# Fitting a nanobody to the helices and strand edge of a PqqD family protein

This site on a bacterial PqqD family protein poses a mixed chemical problem. Nonpolar side chains lie among acidic and basic ones, beside a strand with backbone groups open to hydrogen bonding. A binder has to cover the greasy surface without leaving polar groups stranded.

Target sequence: MENKRNPMRKQDLVWREVDGEVVILTSDNKLMHVLNDVGSRIWTLLDGEHDLAAIAAIISTEYGEAEDTIKKDLVEHLEKLRQLNLLEE

Starting nanobody (VHH): QVQLVESGGGLVQAGGSLRLSCVVSGSIFGIYNMGWYRQAPGKQRELVAAISSGGNTNYVDSVKGRFTISKDNAKKTVYLQMNSLKPEDTADYFCNLKLSRFITDGVWGQGTQVTVSS

The predicted pose of the binder on its target:
């Protein structure tokens, strides 16, 4: 896979969906995160088959929010996930 | 695990000042958006002040000009400087941190009580 193409959650993460919300348990950074409904949908799209623009378009359509707003927030979110080692390189 | 410990609360007379501190344990402090919230008895928890990971601040109107949020990345600490305190500021004060808008609750501290007497 080429670097910085399609974001993909790390394969060795322990995570699960509880009542529609994704809970992430990480062994490296010792953080547990509970993603909200939109964040959980984004997480399922971090599968290596969607680029940032595609994810933003899907979220915009499904949740009725402006695509440019979603892109801005998604860039922030993904960069923080990368800093926490939750995404594949 | 990330933990938050608030301190600096107490009893103070109206017009006085307090500085609240929130110490964050964890390896990556600077990535979080952080905020101070308060809850008076019988009321809903409300945002008081927020500071983004990039340093942008936001305040509820009732505290603008009196309260200042700041952080010290080296000490992994978020502060709330509270000046010109009023009895209406009496509440439990809580620190919160989140990665982004896509997180349900983030991490909360246990709170520190502020009581402002007239």
């Amino acid at each position: 896979m080429e670097n910085k193409r399609n974001p993909m959650r790390k394969q060795d993460l322990v995570w699960r969906e509880v009542d529609g919300e994704v809970v992430i348990l990480t062994s490296d950074n010792k953080l547990m995160h509970v993603l909200n409904d939109v964040g959980s949908r984004i997480w399922t799209l971090l599968d290596g088959e969607h680029d940032l623009a595609a994810i933003a378009a899907i979220i915009s359509t499904e949740y009725g929010e402006a695509e440019d707003t979603i892109k801005k927030d998604l860039v922030e979110h993904l960069e923080k996930l990368r800093q926490l080692n939750l995404l594949e390189e | 695990q990330v933990q938050l410990v608030e301190s600096g609360g107490g009893l103070v007379q109206a017009g006085g000042s307090l500085r609240l501190s929130c110490v964050v344990s964890g390896s990556i402090f600077g990535i979080y958006n952080m905020g101070w919230y308060r809850q008076a008895p019988g009321k809903q928890r409300e945002l008081v002040a927020a500071i983004s990971s990039g340093g942008n601040t936001n305040y509820v109107d009732s505290v603008k000009g009196r309260f200042t949020i700041s952080k010290d990345n080296a000490k992994k600490t978020v502060y709330l400087q509270m000046n010109s305190l009023k009895p209406e500021d009496t509440a439990d004060y809580f620190c919160n941190l989140k990665l982004s808008r896509f997180i349900t609750d983030g991490v909360w501290g246990q709170g520190t009580q502020v009581t402002v007497s007239s």

All complexes here are predicted, and effects on binding are computed from them rather than measured. Numbering is sequential along each chain and follows no antibody scheme.

At the start, binder CDR3 runs along target Val34 to Asn36 and reaches the helices bearing Val38 and Asp73. CDR1 and CDR2 meet the helical surface around target Lys80.

## Candidate 1: N33I

With N33I in CDR1, predicted affinity decreases. Binder Asn33 hydrogen-bonds to target Glu76 and Lys80, which an isoleucine side chain cannot do. The variant has no reliable placement, so a mismatch between hydrocarbon and charged neighbours is only an inference.

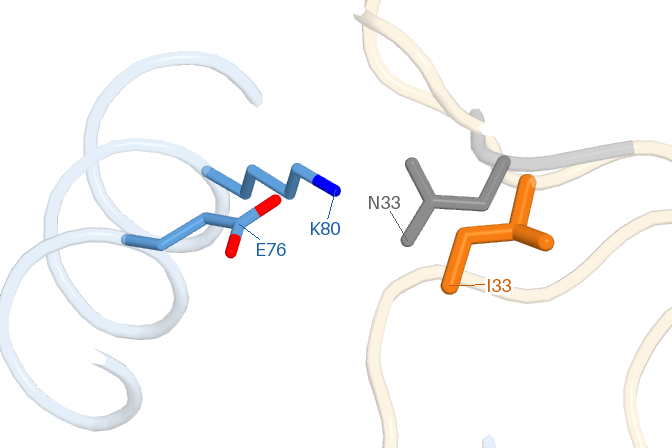
N33I beside target Glu76 and Lys80, with the old side chain gray, the new one orange and target residues blue. Throughout, dashed lines are the polar contacts of just the one model drawn; only those that persist from model to model count as bonds in the text.

## Candidate 2: I31L+Y32F+F102G+T104I

The modelled interaction gets much weaker with I31L+Y32F+F102G+T104I, and the binding geometry becomes uncertain. In CDR1, Ile31 rests against target Gln83 and Leu84, while Tyr32 only grazes target His33. In CDR3, glycine removes the Phe102 ring from the target helices, and isoleucine removes the Thr104 hydroxyl that bonds to target Glu21. The CDR3 losses look costlier, but this candidate cannot separate them from the rest.

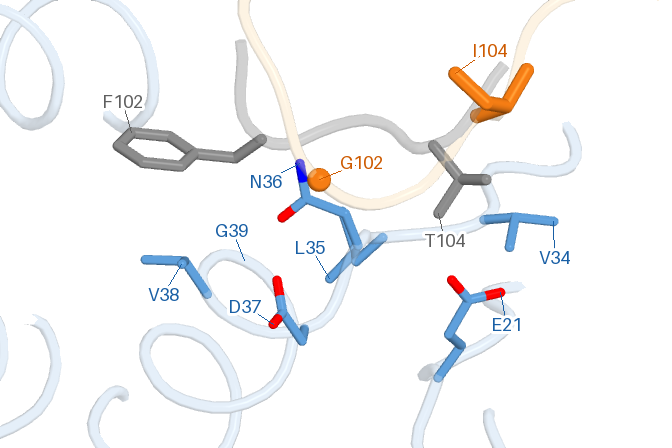
F102G and T104I laid onto the earlier pose, near target Glu21 and Val34 through Gly39.

## Candidate 3: I103M

I103M leaves predicted affinity essentially unchanged and is not kept. Ile103 in CDR3 skims target His33 through Asn36, whereas the longer, flexible methionine settles against His33 and Leu35. The closer contact brings no evident benefit.

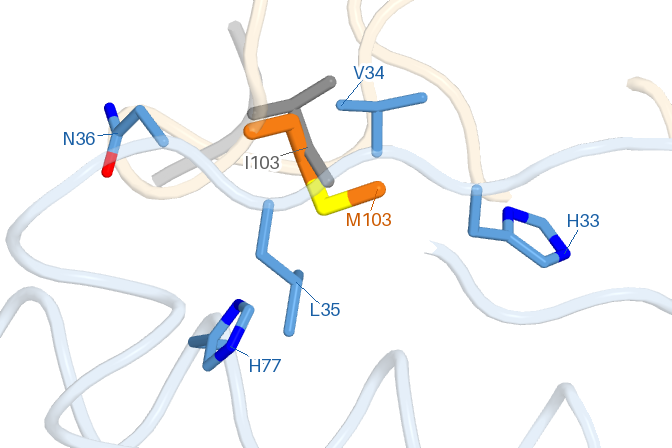
I103M alongside target His33 through Asn36 and His77.

## Candidate 4: Y32D+S53K+L99D+I103T

Predicted affinity falls sharply with Y32D+S53K+L99D+I103T, and no dependable complex emerges. Binder Tyr32 and Ile103 make only glancing contact beforehand, but Ser53 hydrogen-bonds to target Lys80, and binder Leu99 lies against target His33, Lys80 and Leu84. Burying a carboxylate in place of that leucine could be expensive, as could bringing a lysine up to Lys80.

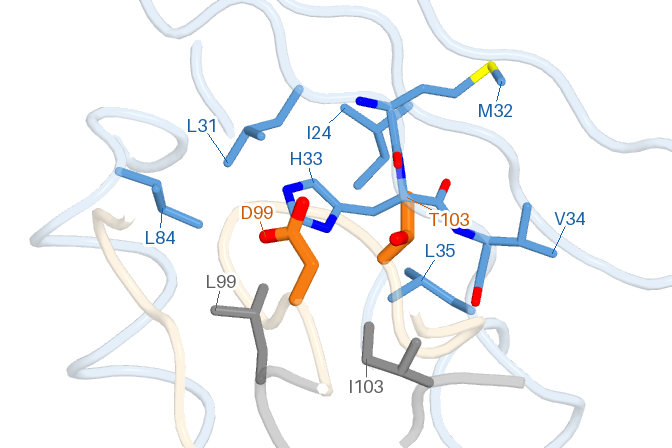
L99D and I103T superposed on the earlier pose, with target Leu31 through Leu35 and Leu84.

## Candidate 5: I31D+S53Y+L99R+R101S

The I31D+S53Y+L99R+R101S variant is predicted to bind far more weakly, and its contacts cannot be trusted. Charges replace binder Ile31 and Leu99, which cover target Leu84, and a bulky ring replaces binder Ser53. Binder Arg101 also goes, with its salt bridges to target Glu65 and Asp73. Any of these changes could contribute.

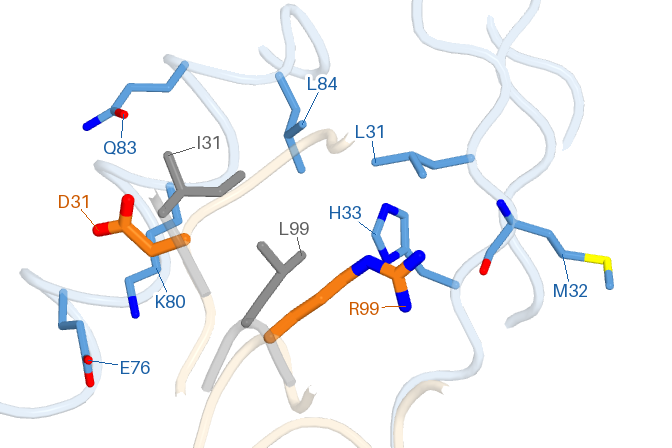
I31D and L99R laid onto the earlier pose, near target His33, Lys80, Gln83 and Leu84.

## Candidate 6: F102S

F102S alone produces a large decrease in predicted affinity. Binder Phe102 nestles among target Val38, Gly39, Ile42, Asp73 and His77, while its backbone pairs with that of target Asn36. Serine could in principle keep the backbone bond, yet the variant finds no convincing position. The ring's nonpolar bulk probably anchors the loop.

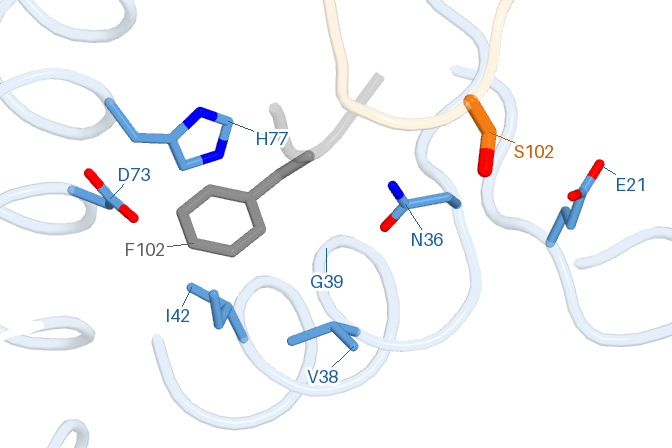
F102S on the earlier pose, amid target Asn36, Val38, Gly39, Ile42, Asp73 and His77.

## Candidate 7: N33L

N33L makes the modelled interaction weaker, so the starting sequence remains the best design so far. Like isoleucine, leucine cannot reproduce the hydrogen bonds from binder Asn33 to target Glu76 and Lys80, and the placement is again uncertain. Differently branched hydrocarbons fare alike, suggesting that lost polarity matters more than shape.

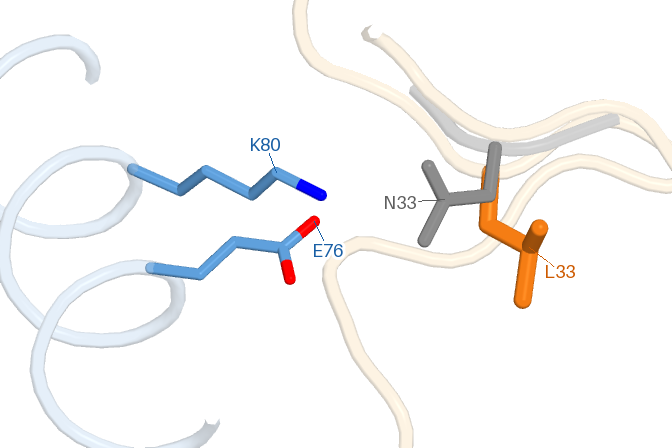
N33L next to target Glu76 and Lys80.

## Candidate 8: S100D

With S100D, predicted affinity increases, and the substitution is carried forward. Asp100 in CDR3 touches and hydrogen-bonds to target His77, just as serine does. A carboxylate may be a better partner for that histidine, particularly with target Lys80 nearby. The gain comes even though binder Asn33 loses its hydrogen bonds to target Glu76 and Lys80, and binder Leu99 its contact with target His33, so those interactions appear dispensable here.

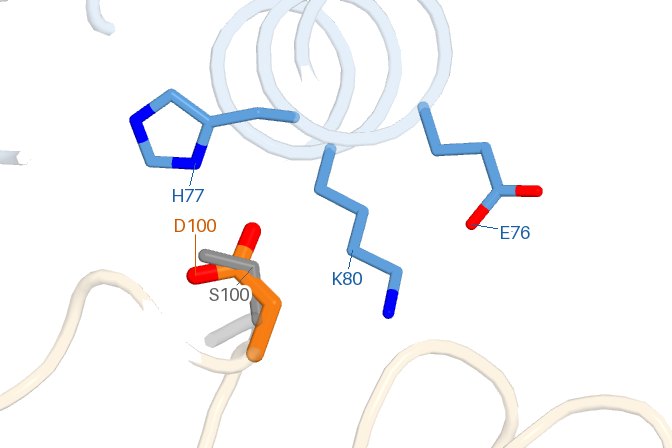
S100D with target Glu76, His77 and Lys80.

## Candidate 9: M34Y

Adding M34Y makes the modelled interaction stronger, giving a new best design so far. Neither methionine nor tyrosine at this CDR1 position makes persistent contact with the target, so the contacts do not explain the gain. An indirect effect on loop support is possible.

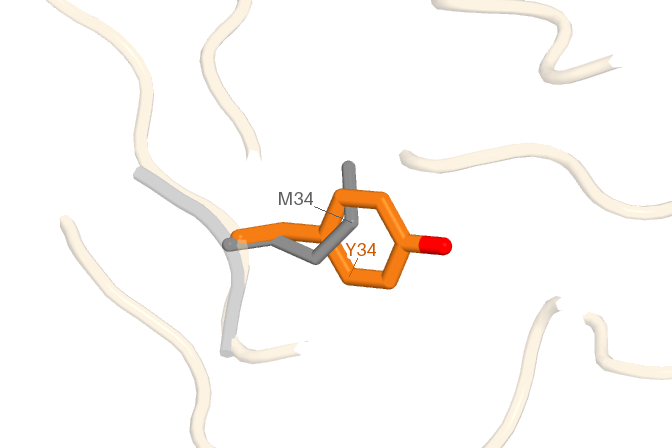
M34Y in the binder, with no target residue close enough to draw.

## Candidate 10: I103M

On the S100D+M34Y background, I103M leaves predicted affinity about level. Methionine again turns a light touch along the target strand into packing against His33 and Leu35, and again the design keeps isoleucine.

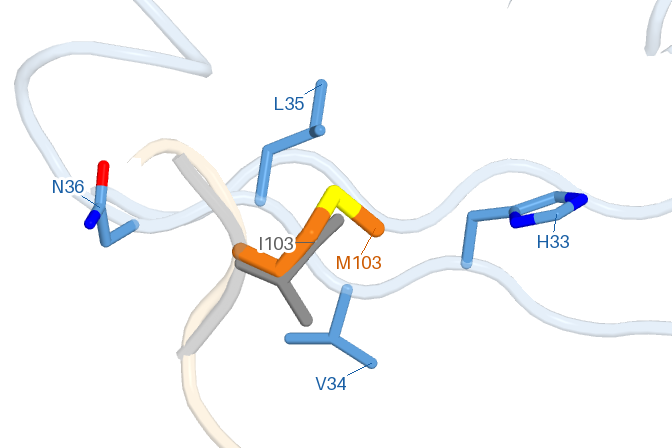
I103M beside target His33, Val34, Leu35 and Asn36.

## Candidate 11: F102H

Predicted affinity falls steeply with F102H, leaving no well-defined complex. Histidine retains a flat aromatic ring, but it is smaller and more polar than binder Phe102. Taken with the serine result, this suggests that the hollow by target Val38, Gly39 and Ile42 needs hydrophobic volume, and that a ring alone is insufficient.

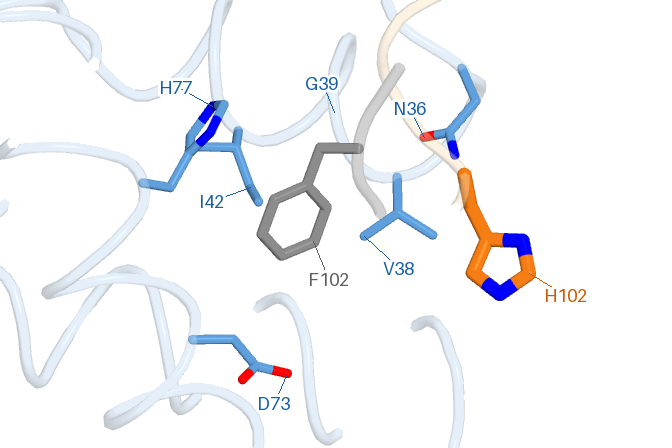
F102H superposed on the earlier pose, among target Val38, Gly39, Ile42, Asp73 and His77.

## Candidate 12: D100S

The reversion D100S is predicted to bind more weakly, so aspartate stays. Binder Ser100 keeps the hydrogen bond and packing with target His77, and binder Ser53 even regains a hydrogen bond to target Lys80. The comparison now favors aspartate in both directions, plausibly because of its charge.

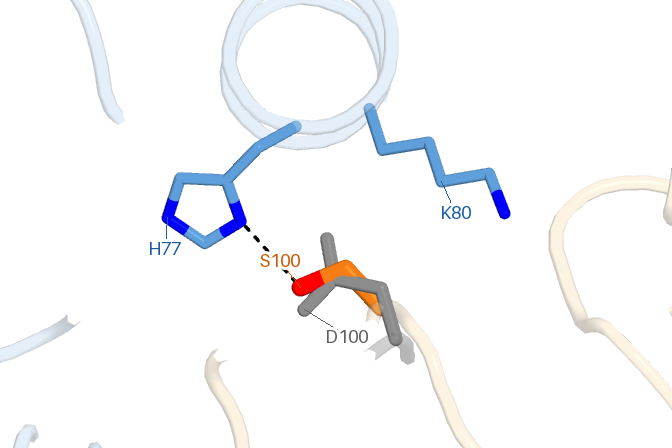
D100S near target His77 and Lys80.

## Candidate 13: S53K

S53K in CDR2 decreases predicted affinity. In the best design so far, Ser53 only brushes target Lys80. The new lysine reaches far enough to lie against it, but this brings positive charges together, and repulsion probably outweighs the added packing.

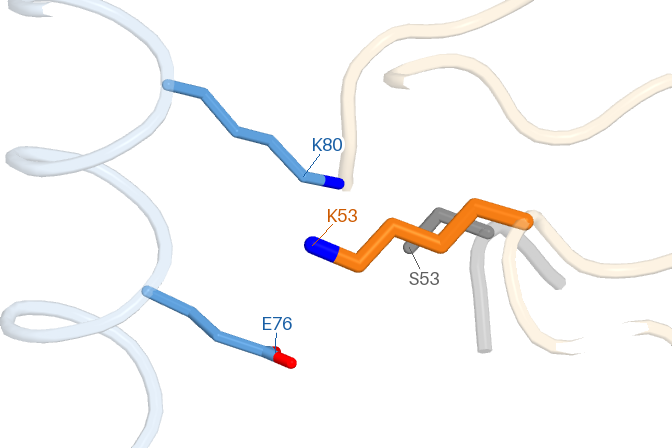
S53K with target Glu76 and Lys80.

## Candidate 14: R101P

With R101P, the modelled interaction gets far weaker and the binder cannot be placed reliably. Arg101 in CDR3 forms salt bridges with target Glu65 and Asp73, and its backbone hydrogen-bonds to target Asn36. Proline removes the charge and the amide hydrogen while constraining the loop, so electrostatics and geometry may both be involved.

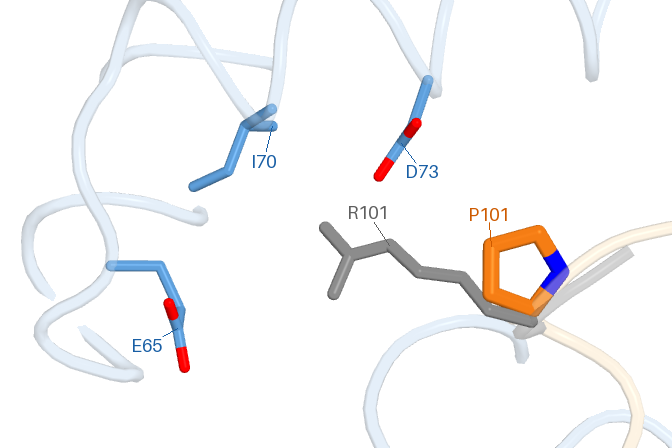
R101P by target Glu65, Ile70 and Asp73.

## Candidate 15: G30T+I103M+T104S+G106S

The G30T+I103M+T104S+G106S variant is predicted to bind more tightly, and all four substitutions are kept. Binder Met103 lies against target His33 and Leu35. Binder Ser104 preserves threonine's hydrogen bond to target Glu21 and its backbone pairing with target Val34, but gives up the bonds to the backbone of Leu35 and Asn36. Next door, the unchanged binder Asp105 now rests on Val34 and bonds to its backbone, extending the pairing along the strand.

Binder positions 30 and 106 make no lasting target contact before or after, though replacing glycines may stiffen the loops. No single substitution can take the credit, and I103M alone is neutral on both earlier backgrounds.

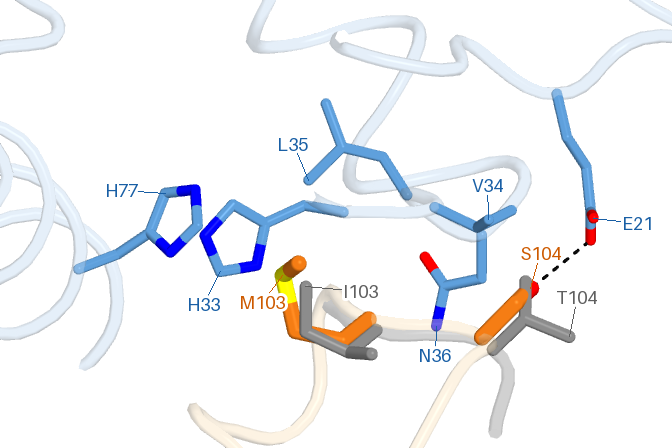
T104S and I103M with target Glu21, His33 through Asn36, and His77.

## Candidate 16: S104R

Predicted affinity falls with S104R. Binder Arg104 keeps the backbone pairing with target Val34 and trades serine's hydrogen bond to target Glu21 for a salt bridge and additional packing. That looks attractive, but ordering and partly desolvating a long, charged side chain may cost more than the ion pair returns.

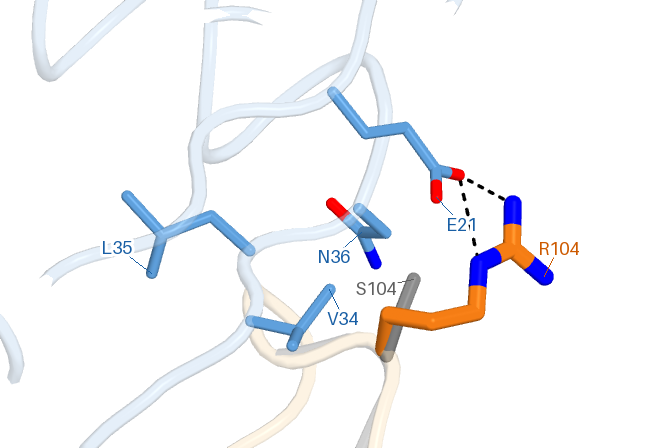
S104R beside target Glu21, Val34, Leu35 and Asn36.

## Candidate 17: I31T+N33Y+D100T+F102P

I31T+N33Y+D100T+F102P brings a large fall in predicted affinity, with no trustworthy arrangement of the chains. In CDR1, threonine offers target Gln83 and Leu84 less hydrocarbon than Ile31 does, and tyrosine adds bulk where Asn33 scarcely reaches target Lys80. CDR3 loses both the carboxylate beside target His77 and the Phe102 ring. Given the single substitutions at position 102, losing the ring could suffice, but it is not isolated here.

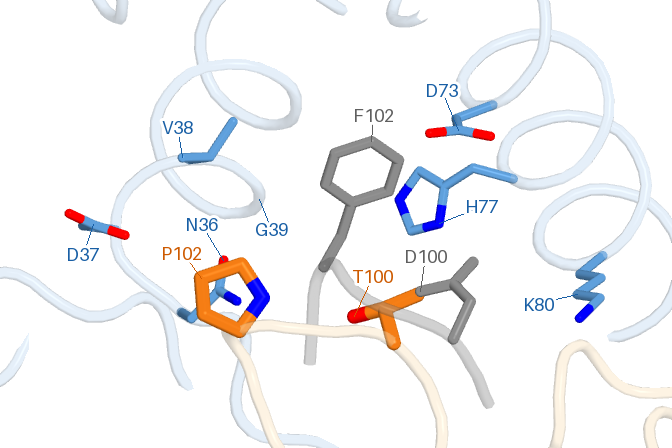
F102P and D100T laid onto the earlier pose, near target Asn36 through Gly39, Asp73, His77 and Lys80.

## The final design

The overall best is candidate 15, which carries G30T+M34Y+S100D+I103M+T104S+G106S and is predicted to bind far more tightly than the starting nanobody.

Final sequence: QVQLVESGGGLVQAGGSLRLSCVVSGSIFTIYNYGWYRQAPGKQRELVAAISSGGNTNYVDSVKGRFTISKDNAKKTVYLQMNSLKPEDTADYFCNLKLDRFMSDSVWGQGTQVTVSS

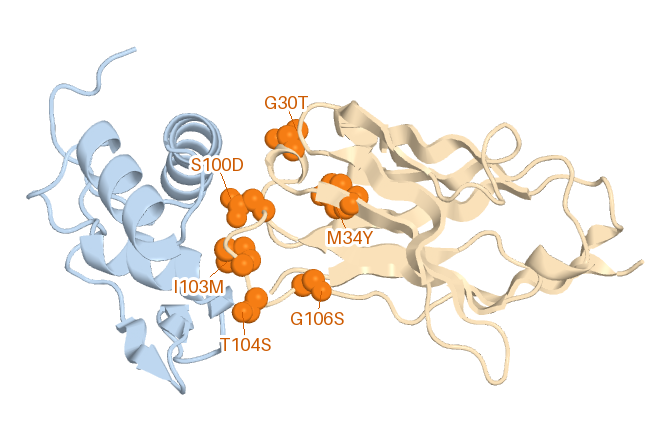
The whole final complex, with the target pale blue, the binder pale orange and side chains that differ from the start as orange spheres.

## What this target wants from a binder

The predictions favor an interface carried by CDR3. At its centre, binder position 102 needs a large nonpolar side chain, with phenylalanine preferred to everything tried. Complementary polar groups precede it: aspartate at 100 for target His77, and arginine at 101 for target Glu65 and Asp73. Binder Ile31 and Leu99 supply nonpolar cover for target Leu84, although neither is tested alone.

Along the target strand, the models favor backbone pairing from binder positions 104 and 105, with a small hydroxyl side chain at 104 facing target Glu21. Binder position 103 accepts isoleucine or methionine, and tyrosine at binder position 34 helps without steady target contact.

The predictions argue against small or polar residues at binder position 102, proline at 101, arginine at 104, lysine at 53 and branched hydrocarbons at 33. Extra packing or a new salt bridge does not by itself raise predicted affinity, so each added contact has to be weighed against the charge and bulk it brings.